Mutating a minibinder against a MazG pyrophosphohydrolase

The target was the NTP pyrophosphohydrolase MazG putative catalytic core domain-containing protein from Rhodobacterales.

Target sequence: MGNLEELSEVAQKVSDVYAARFEIERDAVWHLAKLGEELGELQAAYLKLKGQGRSEAAPDELRRALEDEVADLFAQILLFARWEDIDVSQAVMRKWGQYLE

Starting minibinder sequence: SLEVNEAWLIRLYQKFQDYEDEYKEFLEINKVKLKAALKKGGEAKDEIAELKENIALAEAFIGFYKQSKKNTKIFLAIVRRKIAAQ

This is the structural model for those sequences.
Amino acid sequence: MGNLEELSEVAQKVSDVYAARFEIERDAVWHLAKLGEELGELQAAYLKLKGQGRSEAAPDELRRALEDEVADLFAQILLFARWEDIDVSQAVMRKWGQYLE
Amino acid sequence: SLEVNEAWLIRLYQKFQDYEDEYKEFLEINKVKLKAALKKGGEAKDEIAELKENIALAEAFIGFYKQSKKNTKIFLAIVRRKIAAQ
Repeated sequence: MGNLEELSEVAQKVSDVYAARFEIERDAVWHLAKLGEELGELQAAYLKLKGQGRSEAAPDELRRALEDEVADLFAQILLFARWEDIDVSQAVMRKWGQYLE
Repeated sequence: SLEVNEAWLIRLYQKFQDYEDEYKEFLEINKVKLKAALKKGGEAKDEIAELKENIALAEAFIGFYKQSKKNTKIFLAIVRRKIAAQ
């Protein structure tokens, strides 16, 4: 597999470029506020999909927008985990994996 | 810089306000439609159920965006204090 590690590395590289370009201070407040922002964007995209299904944007465009917001939120979770030195795979297997026993 | 973060938090607050307003509009549209559907009675049963679900969804998301604005104000105050201490 390795997909999770690859995605974590991609997210970090992109974040490093953006933070350097825009002089962003990536402290705890930034990380937590970014998680809130991306969850809010995901919910807004969902509203458009539910309320806009026939009239304005093509269904594929609305679906792609939702996919993009899921990707954004997931990337921000990976960034927070890296910042806090959390092994996401280990944490998931510890917390959720126990219920498969 | 912290000043860049401050500017971004100000914009984030407004973004959450805009989403809250969008869901409030959705809520009101569905409340008006529900009132009309209830007058139709049993033939509108499925429409009534869907409208009630939309209203519940809208109320939950309005609550989320209100809390998000509250959190953003707290974060903004923290950043502003750090800027003042520089």

Every structure and every effect on binding described here came from computation, not from an experiment.

1. With N5L applied to the binder, binding was predicted to weaken relative to the starting design, the first reference. Asn5, in the binder's first helix, had rested against the target's loop residue Glu25 and hydrogen-bonded to its backbone. Leucine is similar in size but has no amide to make that bond, which may explain the loss. The variant could not be placed reliably on the target, so its contacts were unknown, and the mutation was dropped.

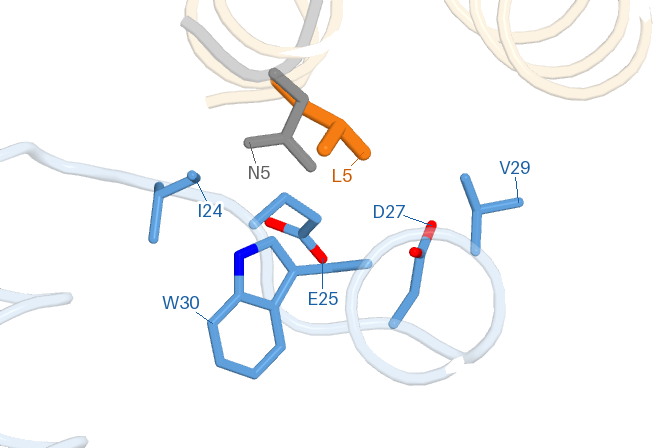
N5L beside target Ile24, Glu25 and Asp27, with the old side chain in gray, the new one in orange and the target's residues in blue. Here and below, any dashes link polar atoms that lie close in one sampled model; the text follows the consensus of the predictions, so the two can differ.

2. The predicted effect of F64W was much stronger binding. In the binder's second helix, Phe64 had lain against target Leu39, Gly40 and Gln43, and tryptophan kept the same partners. Glycine has no side chain and leaves a shallow hollow on a helix, which the broader indole ring plausibly covered better. Next door, binder Tyr65 also gained a hydrogen bond to target Gln43. This variant became the reference.

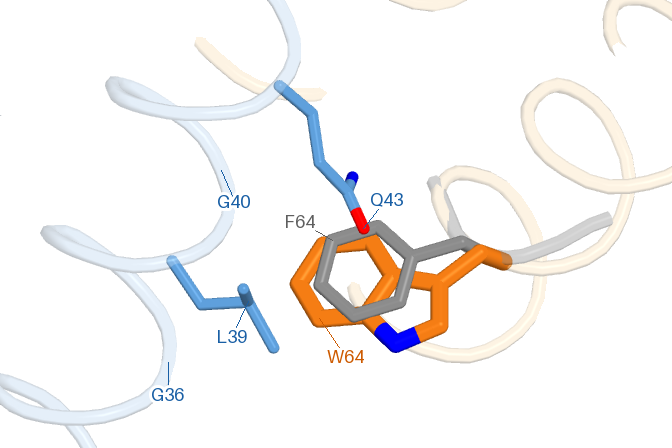
F64W with target Gly36, Leu39, Gly40 and Gln43.

3. I'd call W8S a heavy loser for predicted binding. Trp8, in the binder's first helix, had spread across target Trp30, Ala33, Lys34 and Glu37, donating a hydrogen bond to that glutamate. Serine made no lasting contact, and binder Tyr19 lost its hydrogen bond to target Glu41. A new contact between binder Phe75 and target Leu32 apparently could not make up for trading a large, mostly nonpolar side chain for a tiny polar one. Trp8 stayed.

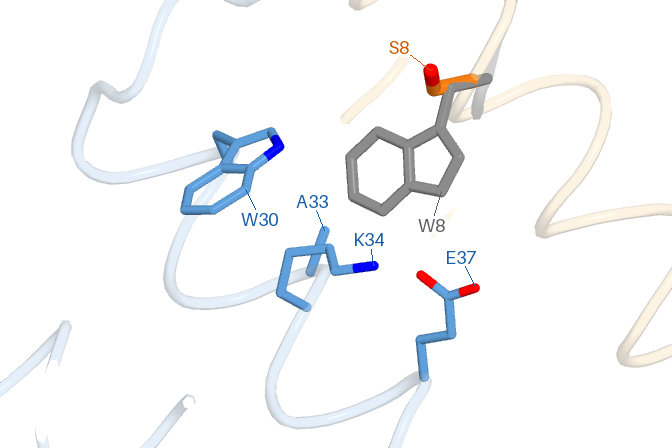
W8S with target Trp30, Ala33, Lys34 and Glu37.

4. Carrying Y65F, the binder was predicted to bind far worse than the reference. Its Tyr65 had sat against target Gly40 while hydrogen-bonding to that residue's backbone and to target Gln43. Phenylalanine still touched the glycine but made neither bond. Since the side chains differ only by a hydroxyl, those polar interactions were probably a large part of what the position contributed. The tyrosine was kept.

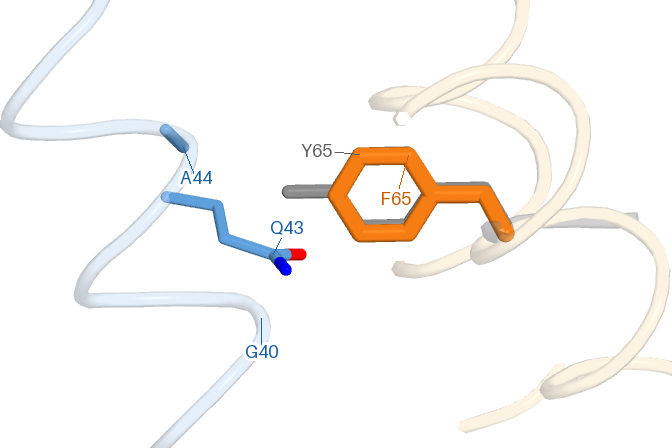
Y65F with target Gly40, Gln43 and Ala44.

5. When L12R and K15L were applied together, the modelled hold on the target weakened sharply. In the binder's first helix, Leu12 had leaned on target Glu37, while Lys15 formed salt bridges with target Glu37 and Glu41. No dependable model of the new complex emerged. Removing the lysine's charge from this acidic patch was a plausible cause, but the arginine may also have fitted poorly, and the effects could not be separated. Neither mutation was kept.

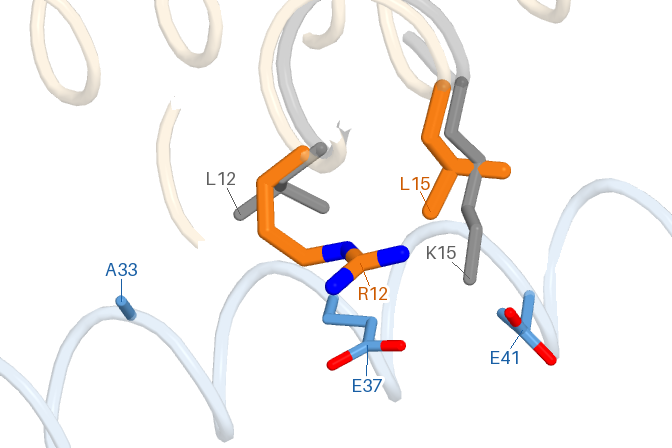
L12R and K15L with target Ala33, Glu37 and Glu41.

6. The expected effect of L2Y with D21K was stronger binding. Near the binder's N-terminus, Tyr2 lay against target Glu25 as leucine had, while position 21, further along the helix, had no persistent target contact as either aspartate or lysine. Elsewhere, binder Ile78 picked up a contact with target Val29. A broader ring or a more positive overall charge might have helped, but the contacts did not settle which mutation mattered. Both went into the new reference.

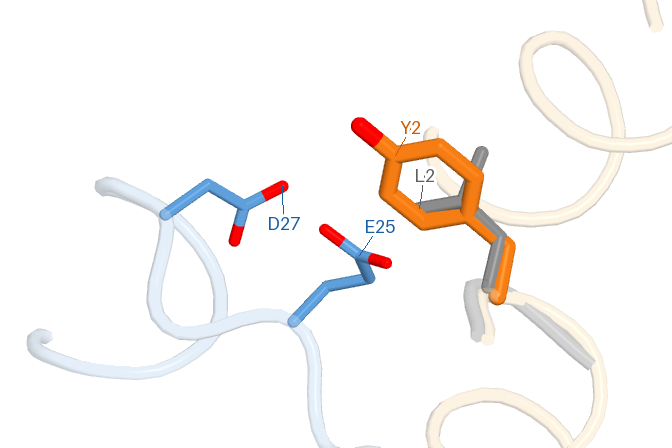
L2Y with target Glu25 and Asp27.

7. I'd rate A58L a winner for computed binding. Ala58, in the binder's second helix, had made no regular contact with the target, whereas the longer leucine reached target loop residue Gln52. Nearby, binder Glu22 gained contact with target Gly53 and a hydrogen bond to the backbone of target Arg54. Binder Tyr23 gained contact with target Ala44 but lost its bond to the backbone of target Gln43, and binder Phe26 left target Leu47. The benefit may therefore have come from a wider resettling against the loop as well as from leucine itself. This variant became the reference.

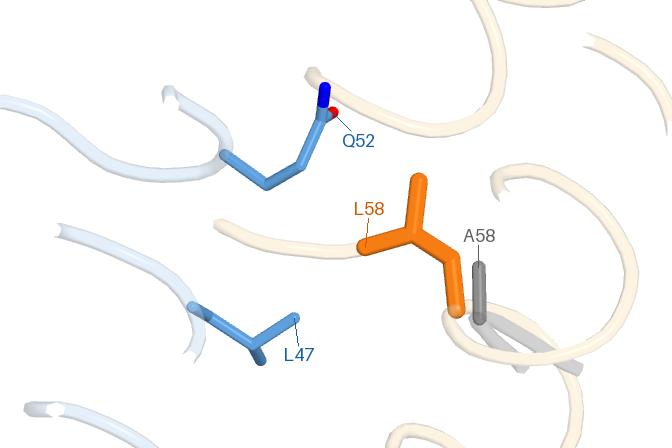
A58L with target Leu47 and Gln52.

8. Carrying W64M, the binder was expected to bind worse than the reference. Of the tryptophan's target partners, methionine retained Gln43 but let go of Leu39 and Gly40. Binder Lys15 also lost its packing against target Glu41, and gains elsewhere, including binder Phe61 against target Tyr46, did not compensate. Together with the phenylalanine result, this suggested that the surface around target Gly40 suited a wide, flat ring better than a smaller ring or a flexible chain. Trp64 remained.

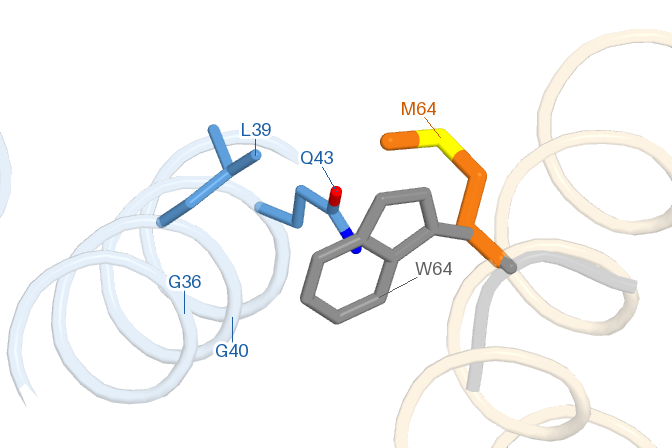
W64M with target Gly36, Leu39, Gly40 and Gln43.

9. With Y23F applied, predicted binding persisted essentially unchanged. In the binder's first helix, phenylalanine kept the tyrosine's contacts with target Ala44 and Leu47 and added target Gln52, while binder Glu22 gained a salt bridge to target Lys48. Unlike binder Tyr65, Tyr23 had no hydrogen bond to the target in the reference, which probably explains why its hydroxyl was dispensable. With no clear gain, the mutation was not adopted.

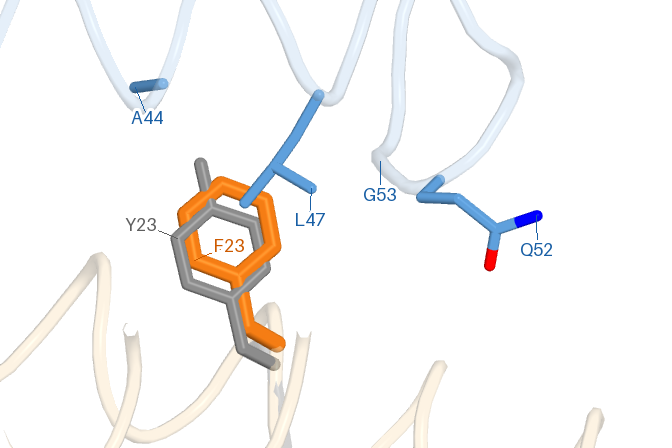
Y23F with target Ala44, Leu47, Gln52 and Gly53.

10. The predicted effect of E22D was neither stronger nor weaker binding. Binder Glu22 had touched target Gly53 and hydrogen-bonded to the backbone of target Arg54. The shorter aspartate gave up those contacts and formed a salt bridge with the same arginine. One way of holding the loop seemed to replace another of similar value, and the reference kept Glu22.

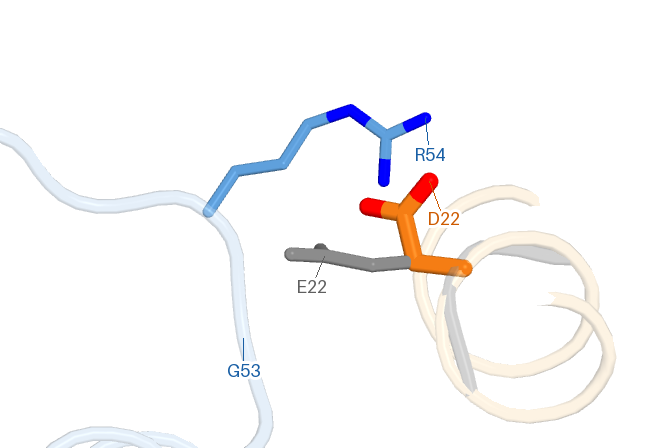
E22D with target Gly53 and Arg54.

11. I'd call F26L neutral for modelled binding. Phe26, late in the binder's first helix, had covered target Gln52, Gly53 and Arg54, while leucine reached only Gln52. Other contacts also slipped, including a hydrogen bond from binder Tyr65 to the backbone of target Ala44. The contacts did not explain why these losses cost so little. The reference was left as it was.

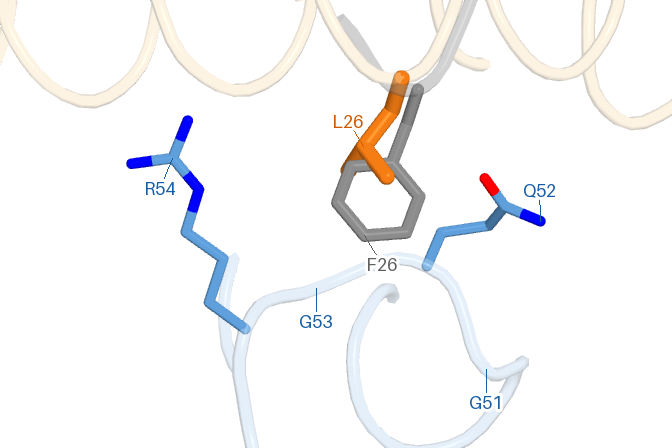
F26L with target Gly51, Gln52, Gly53 and Arg54.

12. Carrying Y23H, the binder was predicted to bind much like the reference. Histidine stayed against target Leu47 but no longer touched target Ala44. Meanwhile, binder Trp64 gained contact with target Gly36, and binder Leu58 parted from target Gln52. Tyrosine, phenylalanine and histidine had performed similarly, so a ring that reached the target's leucine may have been enough. Tyr23 was retained.

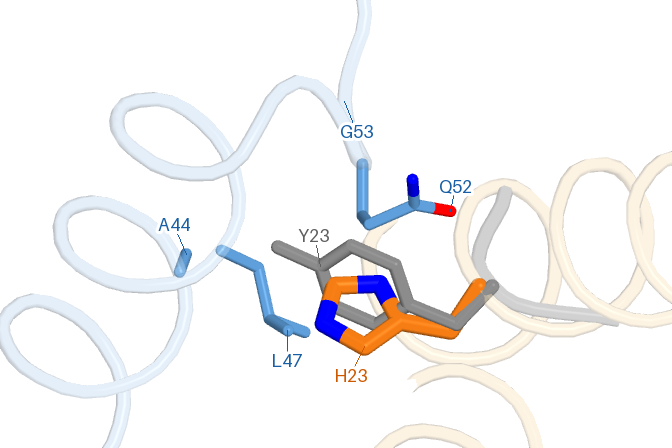
Y23H with target Ala44, Leu47, Gln52 and Gly53.

13. When K15V and N30V were applied, computed binding weakened greatly. Valine can reproduce neither the salt bridges from binder Lys15 to target Glu37 and Glu41 nor the hydrogen bond from binder Asn30 to target Gln52. Its branching close to the backbone also suits helices poorly, and both sites lay in the first helix. The variant's placement was too uncertain to read new contacts. Losing Lys15 had again coincided with a large setback, though again alongside another mutation, so its role remained an inference. Both mutations were discarded.

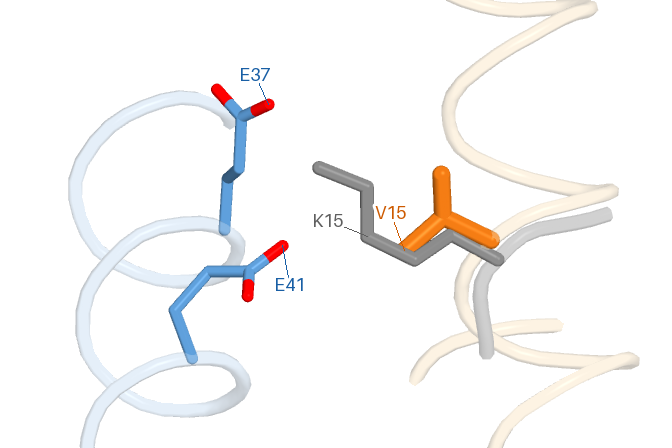
K15V with target Glu37 and Glu41.

14. The expected effect of L12V was little change in binding. Valine at binder position 12 rested against target Glu37 just as leucine had, presumably along the nonpolar stretch of the glutamate's side chain. A smaller aliphatic residue seemed sufficient for that job, but it offered no advantage, and Leu12 stayed.

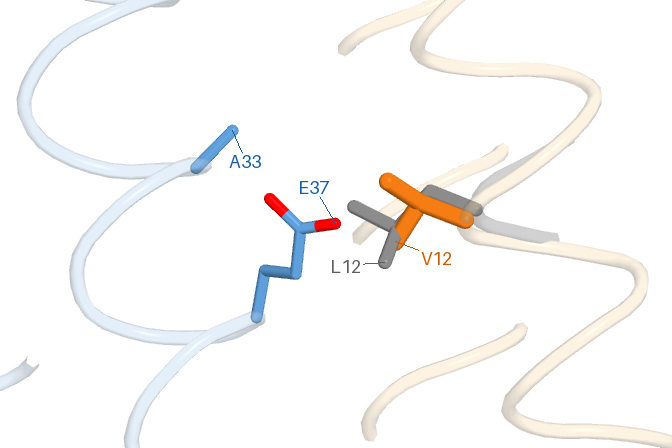
L12V with target Ala33 and Glu37.

15. I'd judge W8L with F61L neutral for predicted binding. Binder Leu8 gave up the tryptophan's contacts on the target helix and touched target loop residue Ile24 instead. In the binder's second helix, Leu61 kept the phenylalanine's contacts with target Gln43 and Leu47, and binder Leu57 and Leu58 also closed in on Leu47. Unlike serine, leucine at position 8 may have preserved enough nonpolar contact, or gains around position 61 may have masked a loss. Neither mutation was carried forward.

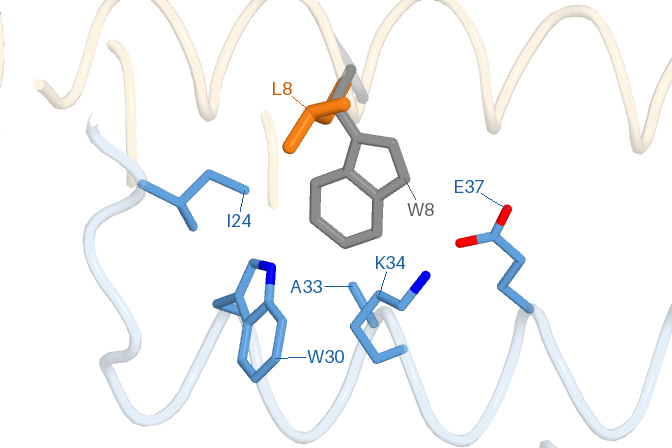
W8L with target Ile24, Trp30, Ala33, Lys34 and Glu37.

16. Carrying W8E and F16L, the binder was predicted to bind worse than the reference. Binder Glu8 hydrogen-bonded to target Tyr18 and Trp30 but lost the tryptophan's broad packing. Further along the helix, binder Phe16 had touched target Glu37, whereas leucine found no stable partner. Lost nonpolar contact at either site could have been responsible, as could a negative charge near the target's glutamate. The pair was rejected.

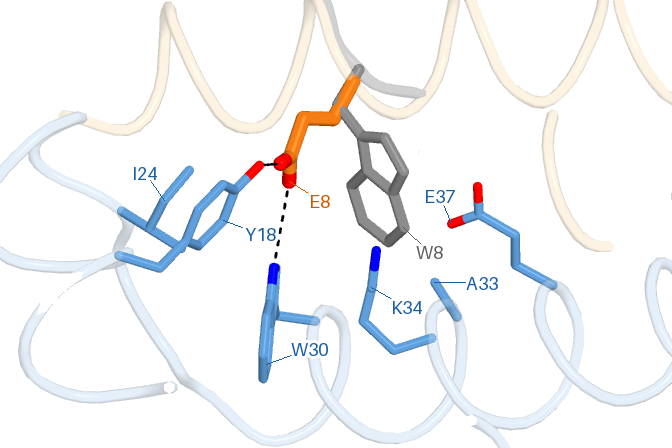
W8E with target Tyr18, Ile24, Trp30 and Glu37.

The best design overall was variant 7, which carried L2Y, D21K, A58L and F64W. It was predicted to bind far better than the starting design, and its interface was modelled with confidence.

Final sequence: SYEVNEAWLIRLYQKFQDYEKEYKEFLEINKVKLKAALKKGGEAKDEIAELKENIALLEAFIGWYKQSKKNTKIFLAIVRRKIAAQ

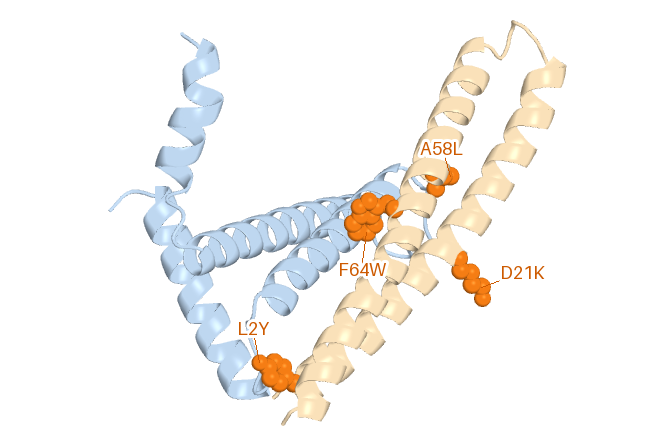
The whole final complex, with the target in pale blue, the binder in pale orange and the side chains that differ from the start as orange spheres.

The predictions favored a binder that covered the target helix around Gly40 with large aromatic side chains. At binder position 64, tryptophan beat both phenylalanine and methionine. At position 65, tyrosine far outperformed phenylalanine, probably because its hydroxyl could reach the target's backbone. Leucine at binder position 58 usefully extended the interface toward target Gln52, while binder Tyr2 and Lys21 were supported only as a pair.

Along the binder's first helix, the predictions favored Asn5 against the backbone of target Glu25 and a sizeable nonpolar residue at position 8, where tryptophan was the best-supported choice. They also pointed to keeping the positive charge of binder Lys15 beside target Glu37 and Glu41, although it was never changed alone. Binder positions 12, 22, 23 and 26 were more forgiving, accepting related side chains with little predicted effect.

The changes to avoid, on these predictions, were shrinking the binder's Trp64, removing the hydroxyl of Tyr65, replacing Asn5 with leucine and putting a small polar residue at position 8. Paired mutations that made binder position 15 nonpolar, or combined an acidic position 8 with a smaller position 16, were also disfavored.